# Changing a nanobody against a predicted transcriptional regulator

The target is a predicted transcriptional regulator from Methanobacteriaceae.

Target sequence: MKSECACPIDKAVVLFNKKWTIQLIRDMFFGKKQFKEFQEDKPDLSNKVLSQRLKELENNGLVEKKVLNTTPISSEYHLTEYGKKLNRVIYELAVFILDESDFVEYKDEEVKNQIKNNFKQALNI

Starting nanobody, our first template (numbered sequentially, not by an antibody scheme): EVQLVESGGGLVQTGGSLRLSCTASGSISSFIYMGWYRQVPGTQYELVAGITSGGSTRYEDSVKGRFTISRDNAKNTLYLQMNSLKPEDTGMYYCAGIDRRNSRFSWGQGTQVTVSS

Modelled complex:
């Protein structure tokens, strides 16, 4: 078997390097579970791409699919215990933008604090 | 998701008053923070006034004592009472909020305030 030396960041990038992957993980922390819920705020997210991203997340062990006995049949997508450990990664991405960028909507210190606290609650930090 | 719609802008003379309103398509109680931003021509957007869900208020220095922010959760409405208006208050005013359910920052389409000398 081929031995590879890799930076842990390189391995992390494989998990997150496609459009929508991080946003879907964020959405699951905030309680979204069903296919159409993930699309509500993402008009450019097609059914095909969403299916691919959810399958990738499943294959990587970050998400599990639960098929419900409903009429019609429905599915929920939940973070696994492994996937839940991404909470601090999601938080630090948000904090970097809140604290280090010049985006006008985040300049006010109270606005930053309100967003941080909301993330802490959703991420269970 | 929840849409924010501003109204109450218009043309007013220096020293006059306007009351801006912002209505929401859903419940504003879901916002952990709401505020009014403005863009004065040739400048960047700035937070003019903000209010927490608990009622604590905050104002940009140039509007303190002249502007009052308030919210009425029963009417799903955020207000900005603007008194003693000056020409430098001319700009587009935006209602904004941070949704507890997704931490999304949203703002509306804006309402124009023009203060003539």
């Amino acid at each position: 078997m081929k031995s590879e030396c890799a930076c842990p960041i390189d391995k992390a990038v494989v998990l997150f390097n496609k459009k929508w992957t991080i946003q879907l993980i964020r959405d699951m922390f905030f309680g979204k579970k069903q296919f159409k819920e993930f699309q509500e705020d993402k008009p450019d997210l097609s059914n095909k791409v969403l299916s691919q991203r959810l399958k990738e997340l499943e294959n990587n062990g970050l998400v599990e699919k639960k098929v419900l006995n409903t009429t019609p049949i429905s599915s929920e997508y939940h973070l696994t215990e492994y996937g839940k450990k991404l909470n601090r990664v999601i938080y630090e991405l948000a904090v970097f933008i809140l604290d280090e960028s010049d985006f006008v909507e985040y300049k006010d210190e109270e606005v930053k604090n309100q967003i941080k606290n909301n993330f802490k609650q959703a991420l269970n930090i | 998701e929840v849409q924010l719609v501003e109204s109450g802008g218009g043309l007013v003379q220096t020293g006059g008053s306007l009351r801006l309103s912002c209505t929401a398509s859903g419940s504003i109680s879901s916002f952990i923070y709401m505020g009014w931003y403005r863009q004065v021509p040739g400048t960047q957007y700035e937070l003019v006034a903000g209010i927490t869900s608990g009622g604590s208020t905050r104002y940009e220095d140039s509007v303190k004592g002249r502007f009052t922010i308030s919210r009425d959760n029963a009417k799903n409405t955020l207000y900005l009472q603007m008194n003693s208006l000056k020409p430098e208050d001319t700009g587009m005013y935006y209602c904004a909020g941070i949704d507890r359910r997704n931490s999304r920052f949203s703002w509306g389409q804006g309402t124009q305030v023009t203060v003539s000398s």

All structures and effects on binding here are computed rather than measured, so treat them as informed guesses.

## Mutant 1

Problem: Could you help me check whether R to Y at position 100, N to L at 102 and R to A at 104 make a better binder than the template?

Solution: No, predicted binding is far poorer. In the template's CDR3 loop, the R100 backbone hydrogen-bonds to target N118, N102 grazes target F30, and R104 forms a salt bridge with target D41. The mutant cannot be placed reliably, so its contacts offer no explanation.

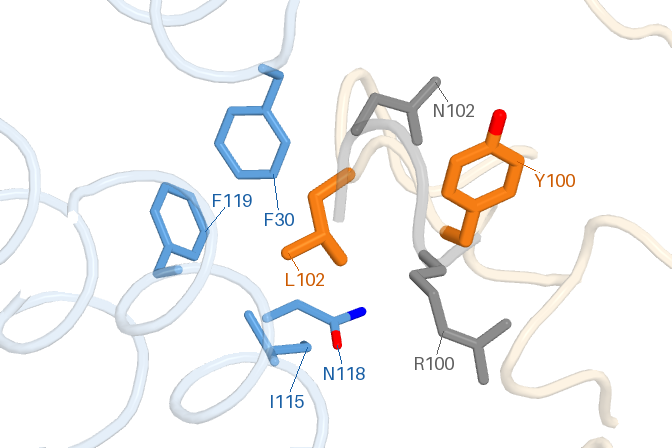
Binder N to L at 102 and R to Y at 100 near target F30 and N118, with old side chains gray, new ones orange and target residues blue. The close-ups each come from a single predicted structure, whose polar contacts are dashed; some don't hold up in repeat predictions, and the text doesn't count them.

## Mutant 2

Problem: True or false: S to R at position 56, R to M at 104 and F to Y at 105 alter binding very little.

Solution: False; predicted binding improves. Binder S56 has no stable partner, whereas R56 forms salt bridges with target D108 and E110. Binder M104 gives up the bridge to target D41 but rests against target R26, removing a close pairing of positive charges. Binder F105 only lies against target E105, while Y105, with its added hydroxyl, hydrogen-bonds to target E105 and Y106. The binder also shifts, and any of the three changes may contribute. This becomes the template.

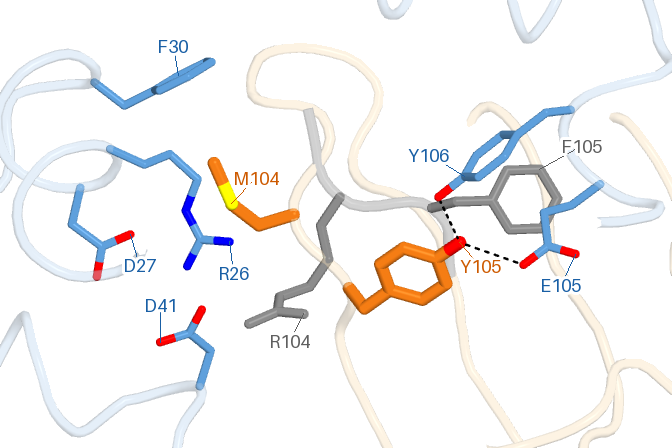
Binder R to M at 104 and F to Y at 105, with target R26, D41, E105 and Y106.

## Mutant 3

Problem: Do R to Y at position 100 and S to I at 103 hurt binding?

Solution: Yes, predicted binding suffers badly. The template's S103 and R100 backbone both hydrogen-bond to target N118, and S103 also sits against target I115. No dependable pose emerges for the mutant. Isoleucine lacks serine's hydroxyl and may crowd this spot, though either change could be responsible.

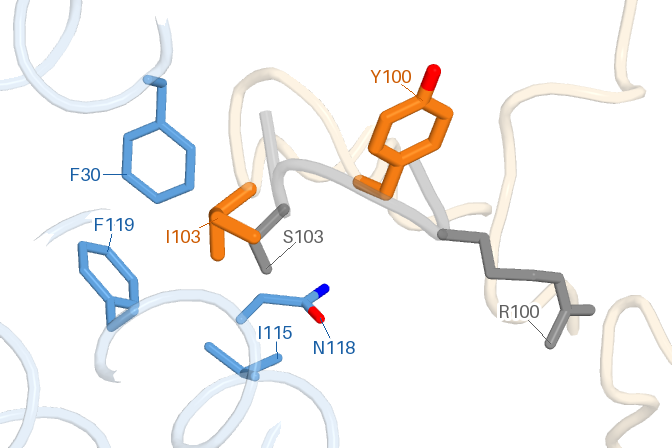
Binder S to I at 103 and R to Y at 100, with target I115, N118 and F119.

## Mutant 4

Problem: In what direction, if any, do R to S at position 56 and Y to Q at 105 move binding?

Solution: Downward, in the prediction. Binder S56 loses the salt bridges to target D108 and E110. Binder Q105, although polar, only brushes target E105, Y106 and V111 and does not reproduce tyrosine's hydrogen bonds.

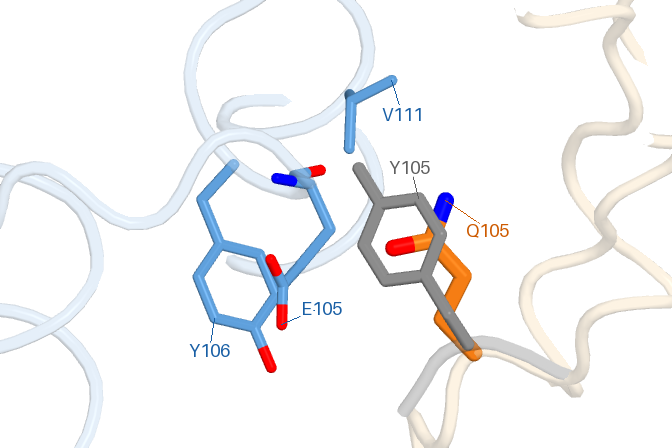
Binder Y to Q at 105 near target E105, Y106 and V111, with the old binder overlaid on the new pose.

## Mutant 5

Problem: Would ordering D to A at position 99 with S to T at 103 give me a better binder?

Solution: No, it is expected to be worse. Binder position 99 skims target N118 either way. Binder T103 keeps contact with target I115 and adds F30 and F119, but drops serine's hydrogen bond to N118. The binder's N102 backbone gains a bond to that residue, while its Y37 loses one to target E105. The new contacts apparently fail to repay the losses.

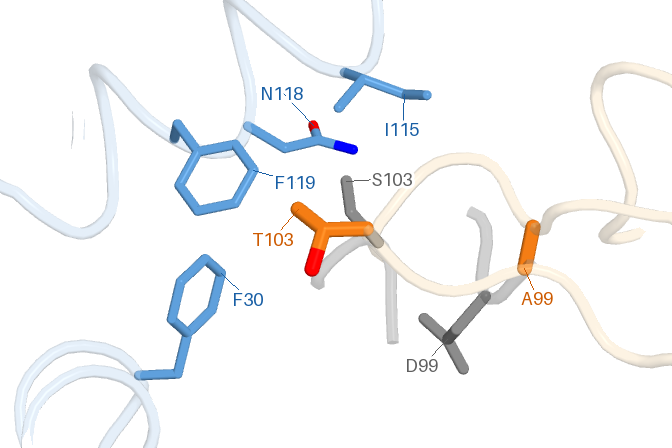
Binder S to T at 103 and D to A at 99, with target F30, I115, N118 and F119.

## Mutant 6

Problem: Could you check whether R to W at position 58 with Y to F at 105 beats the template?

Solution: No, it is predicted to bind far more poorly. Binder R58 lies against target V104 and K107, whereas W58 finds no lasting contact. Binder F105 still touches target E105 but, lacking the hydroxyl, loses the hydrogen bonds to E105 and Y106. Binder M104 also leaves target R26.

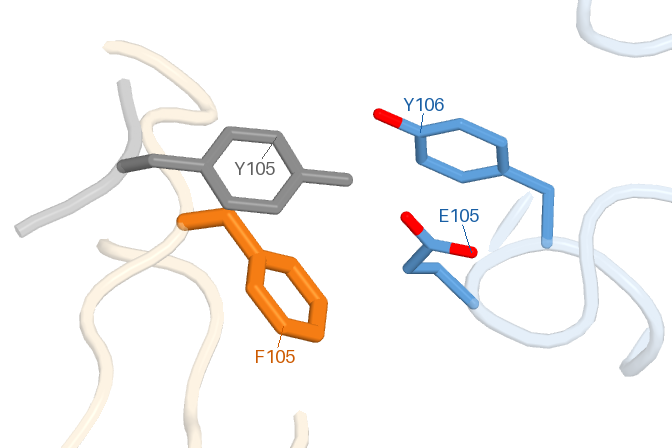
Binder Y to F at 105, with target E105 and Y106.

## Mutant 7

Problem: True or false: R to S at position 56 and R to K at 58 make little difference to binding.

Solution: False; modelled binding deteriorates sharply. Binder S56 forfeits the bridges to target D108 and E110. Binder K58 trades packing against target V104 and K107 for a faint touch on E110. Keeping a positive charge at 58 appears insufficient.

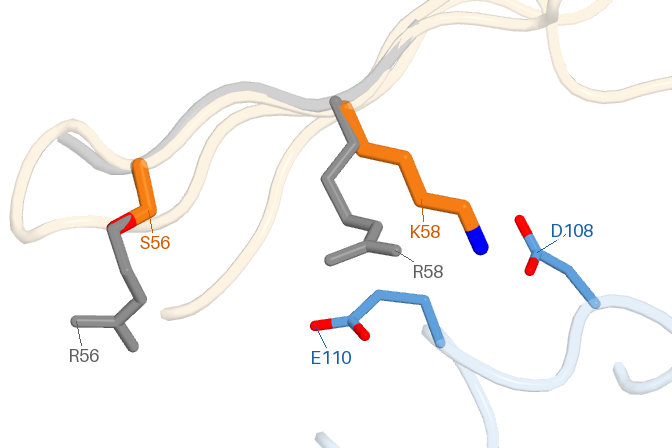
Binder R to K at 58 and R to S at 56 near target D108 and E110, with the old binder overlaid on the new pose.

## Mutant 8

Problem: Do I to V at position 32, R to S at 100 and S to Y at 103 hurt binding?

Solution: Yes, the predicted harm is large. In the template, I32 meets target Q114 and I115, while S103 and the R100 backbone bond to target N118. Tyrosine may be too bulky at 103, but with three changes and no trustworthy pose, that is conjecture.

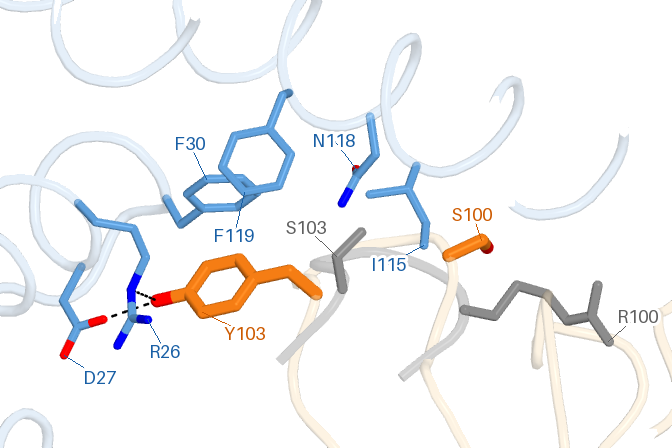
Binder S to Y at 103 and R to S at 100, with target F30, I115 and N118.

## Mutant 9

Problem: Which way, if any, do Y to L at position 33, N to H at 102 and M to L at 104 move binding?

Solution: Neither way; predicted binding stays about level. Binder L33 keeps target E105 but lets go of V111. Binder H102 and L104 lean on target F30 and R26 respectively, as their predecessors do. These packing roles seem to tolerate some substitution. The template is retained.

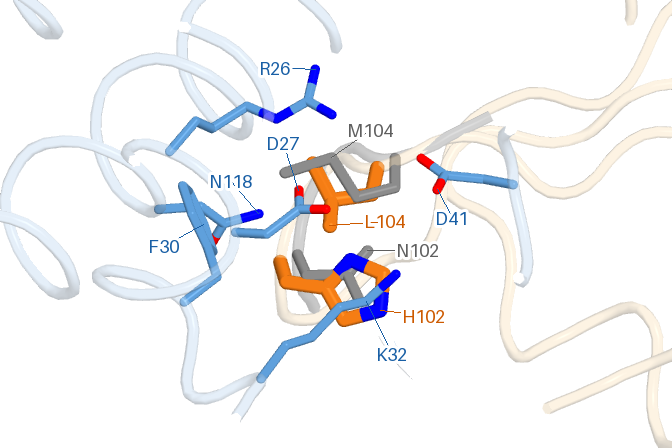
Binder M to L at 104 and N to H at 102, with target R26 and F30.

## Mutant 10

Problem: Would ordering D to Y at position 99, N to V at 102 and M to L at 104 get me a better binder?

Solution: No, a far worse one is predicted, with no reliable placement. The template's D99 grazes target N118, while its N102 and M104 meet target F30 and R26. Since mutant 9 tolerates L104, suspicion falls on binder Y99 or V102.

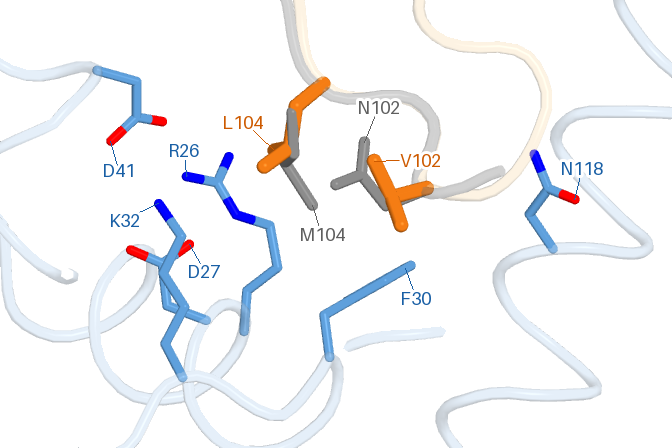
Binder M to L at 104 and N to V at 102, with target R26, F30 and N118.

## Mutant 11

Problem: Please help me check: is the version with R to V at position 56, R to F at 58 and N to F at 102 a better binder?

Solution: No, computed binding is much poorer, and the pose is uncertain. Valine cannot replace the salt bridges from binder R56 to target D108 and E110, a plausible cost. Whether the phenylalanines preserve packing against target V104, K107 and F30 is unknown.

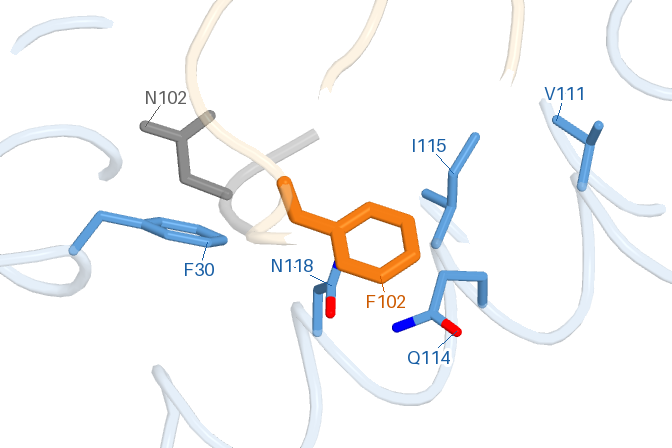
Binder N to F at 102 near target F30 and N118, with the mutant overlaid on the template's pose.

## Mutant 12

Problem: True or false: R to N at position 56 and Y to L at 105 barely affect binding.

Solution: False; predicted binding falls steeply. Binder N56, shorter and neutral, gives up both salt bridges and hardly reaches target E110. Binder L105 loses the hydrogen bonds to target E105 and Y106 and only skims E105. Neither seems suited to this acidic surface.

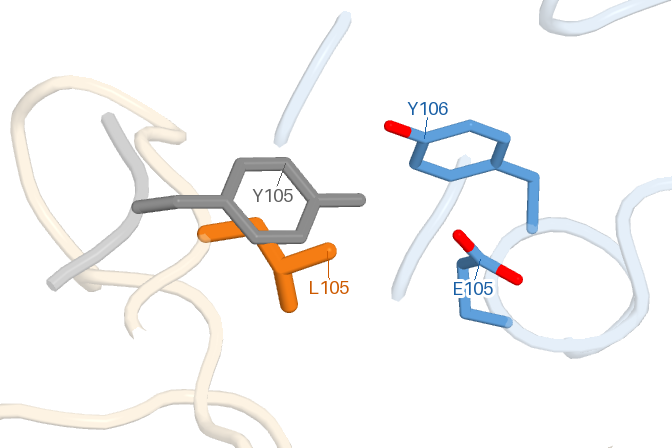
Binder Y to L at 105, with target E105 and Y106.

## Mutant 13

Problem: Do I to P at position 32, R to Y at 58 and S to P at 103 hurt binding?

Solution: Yes, severely, according to the prediction, which yields no convincing pose. At stake are contacts from binder I32 to target Q114 and I115, binder R58 to target V104 and K107, and binder S103 to target I115 and N118. Proline restricts the backbone and may distort the loops, although no change is isolated.

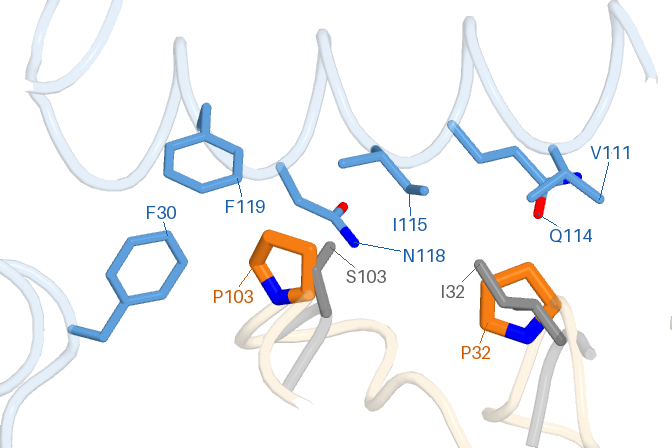
Binder S to P at 103 and I to P at 32, with target Q114, I115 and N118.

## Mutant 14

Problem: In what direction, if any, do G to S at position 54 and R to Y at 58 move binding?

Solution: Upward, as modelled. Binder S54 hydrogen-bonds to target E110, where glycine has no regular contact. Binder Y58 keeps target V104, leaves K107, and both packs against and hydrogen-bonds to D108. Hydroxyls are good partners for carboxylates, so either change or both may help. This becomes the template.

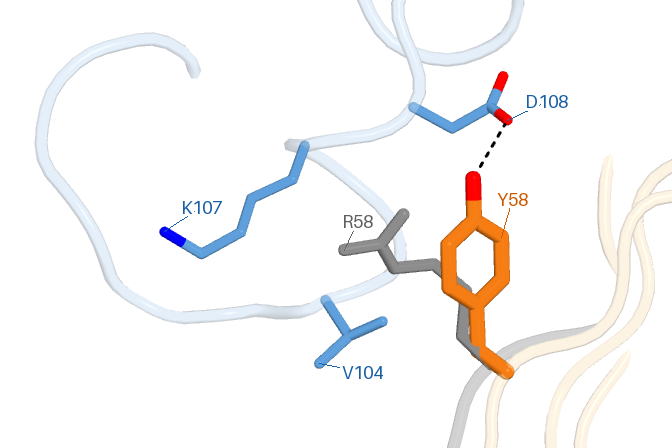
Binder R to Y at 58, with target V104, K107 and D108.

## Mutant 15

Problem: Would ordering Y to F at position 33 with N to T at 102 give me a better binder than I have now?

Solution: Yes, a better binder is predicted. Binder F33 lies against target E105 and V111 just as tyrosine does. Binder T102 only brushes target F30 and N118, whereas asparagine packs against F30. These contacts do not explain the gain. Both changes enter the template.

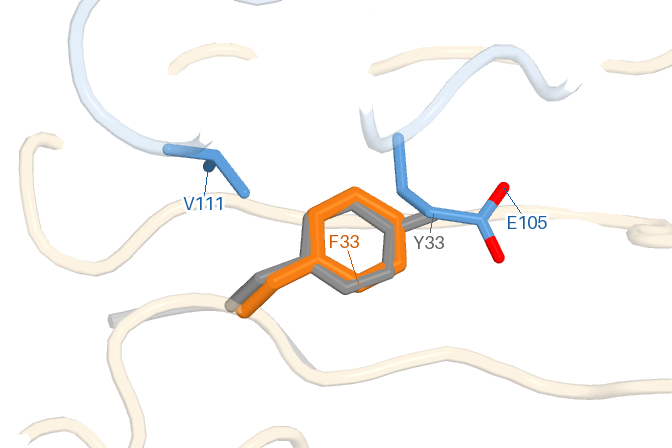
Binder Y to F at 33, with target E105 and V111.

## Mutant 16

Problem: Could you check whether F to H at position 33 and T to D at 52 improve on the template?

Solution: No, expected binding is far poorer. Binder H33 retains target E105 but loses V111. Binder T52 rests on target D108, so D52 brings two negative charges together. Repulsion could explain the nearby losses: binder S54 and R56 no longer bond to target E110, nor binder Y58 to target D108.

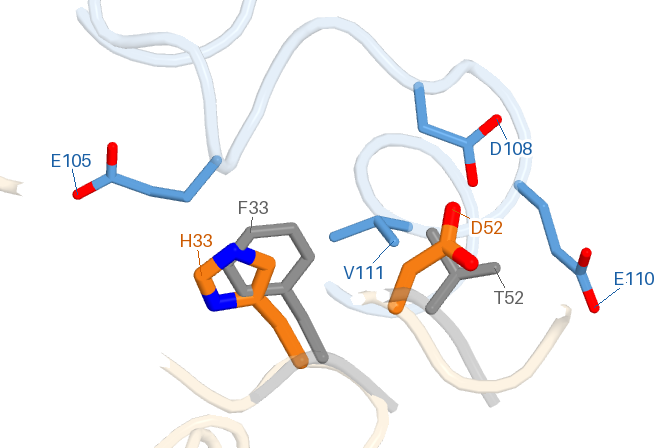
Binder T to D at 52 and F to H at 33, with target E105, D108, E110 and V111.

## Mutant 17

Problem: True or false: T to S at position 102 and Y to L at 105 leave binding much the same.

Solution: False; predicted binding deteriorates greatly. Binder position 102 is marginal before and after. Binder L105 packs against target E105 and Y106 without tyrosine's hydrogen bonds, the likelier cause. The binder also shifts, and its F33 packing and Y37 hydrogen bond to target E105 disappear.

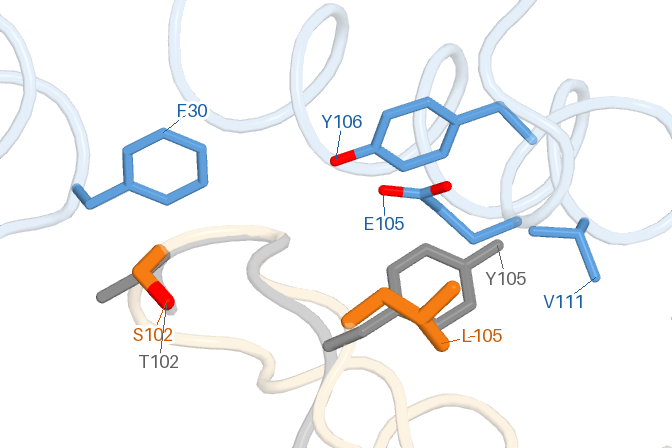
Binder Y to L at 105 and T to S at 102 near target F30, E105 and Y106, with the old binder overlaid on the new pose.

## What this target wants from a binder

The best design is mutant 15, which also carries the changes from mutants 2 and 14 and is predicted to bind far better than the starting nanobody.

Final sequence: EVQLVESGGGLVQTGGSLRLSCTASGSISSFIFMGWYRQVPGTQYELVAGITSSGRTYYEDSVKGRFTISRDNAKNTLYLQMNSLKPEDTGMYYCAGIDRRTSMYSWGQGTQVTVSS

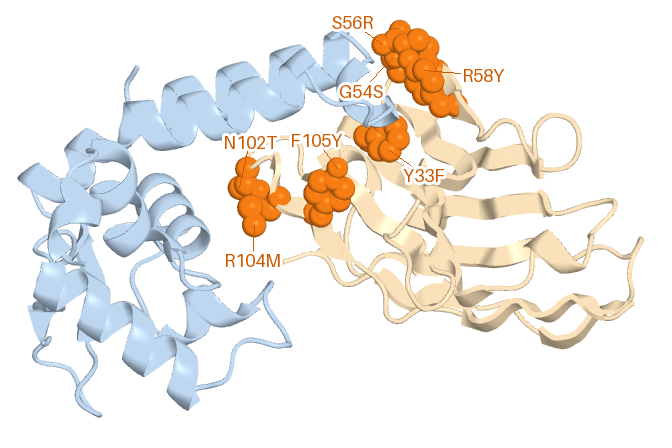
The final complex, with the target pale blue, the binder pale orange and side chains that differ from the start as orange spheres.

The predictions favor positive charge and hydrogen-bond donors facing the target's acidic residues. In the binder's CDR2, that means R56, S54 and Y58 around target D108 and E110, with neutral T52 alongside. At binder position 105 they favor tyrosine, which bonds to target E105 and Y106. Every mutant that replaces it fares worse, though always with a second change.

At target N118, the predictions favor keeping the binder's small, polar S103 and the backbone bond from its R100. Hydrophobic binder residues supply packing: F33 against target E105 and V111, and M104 against target R26. Binder position 102 appears more permissive.

The predictions argue against a negative charge at binder position 52, losing arginine at 56, larger side chains at 103, and proline at 32 or 103. Each warning is an inference from changes made in combination.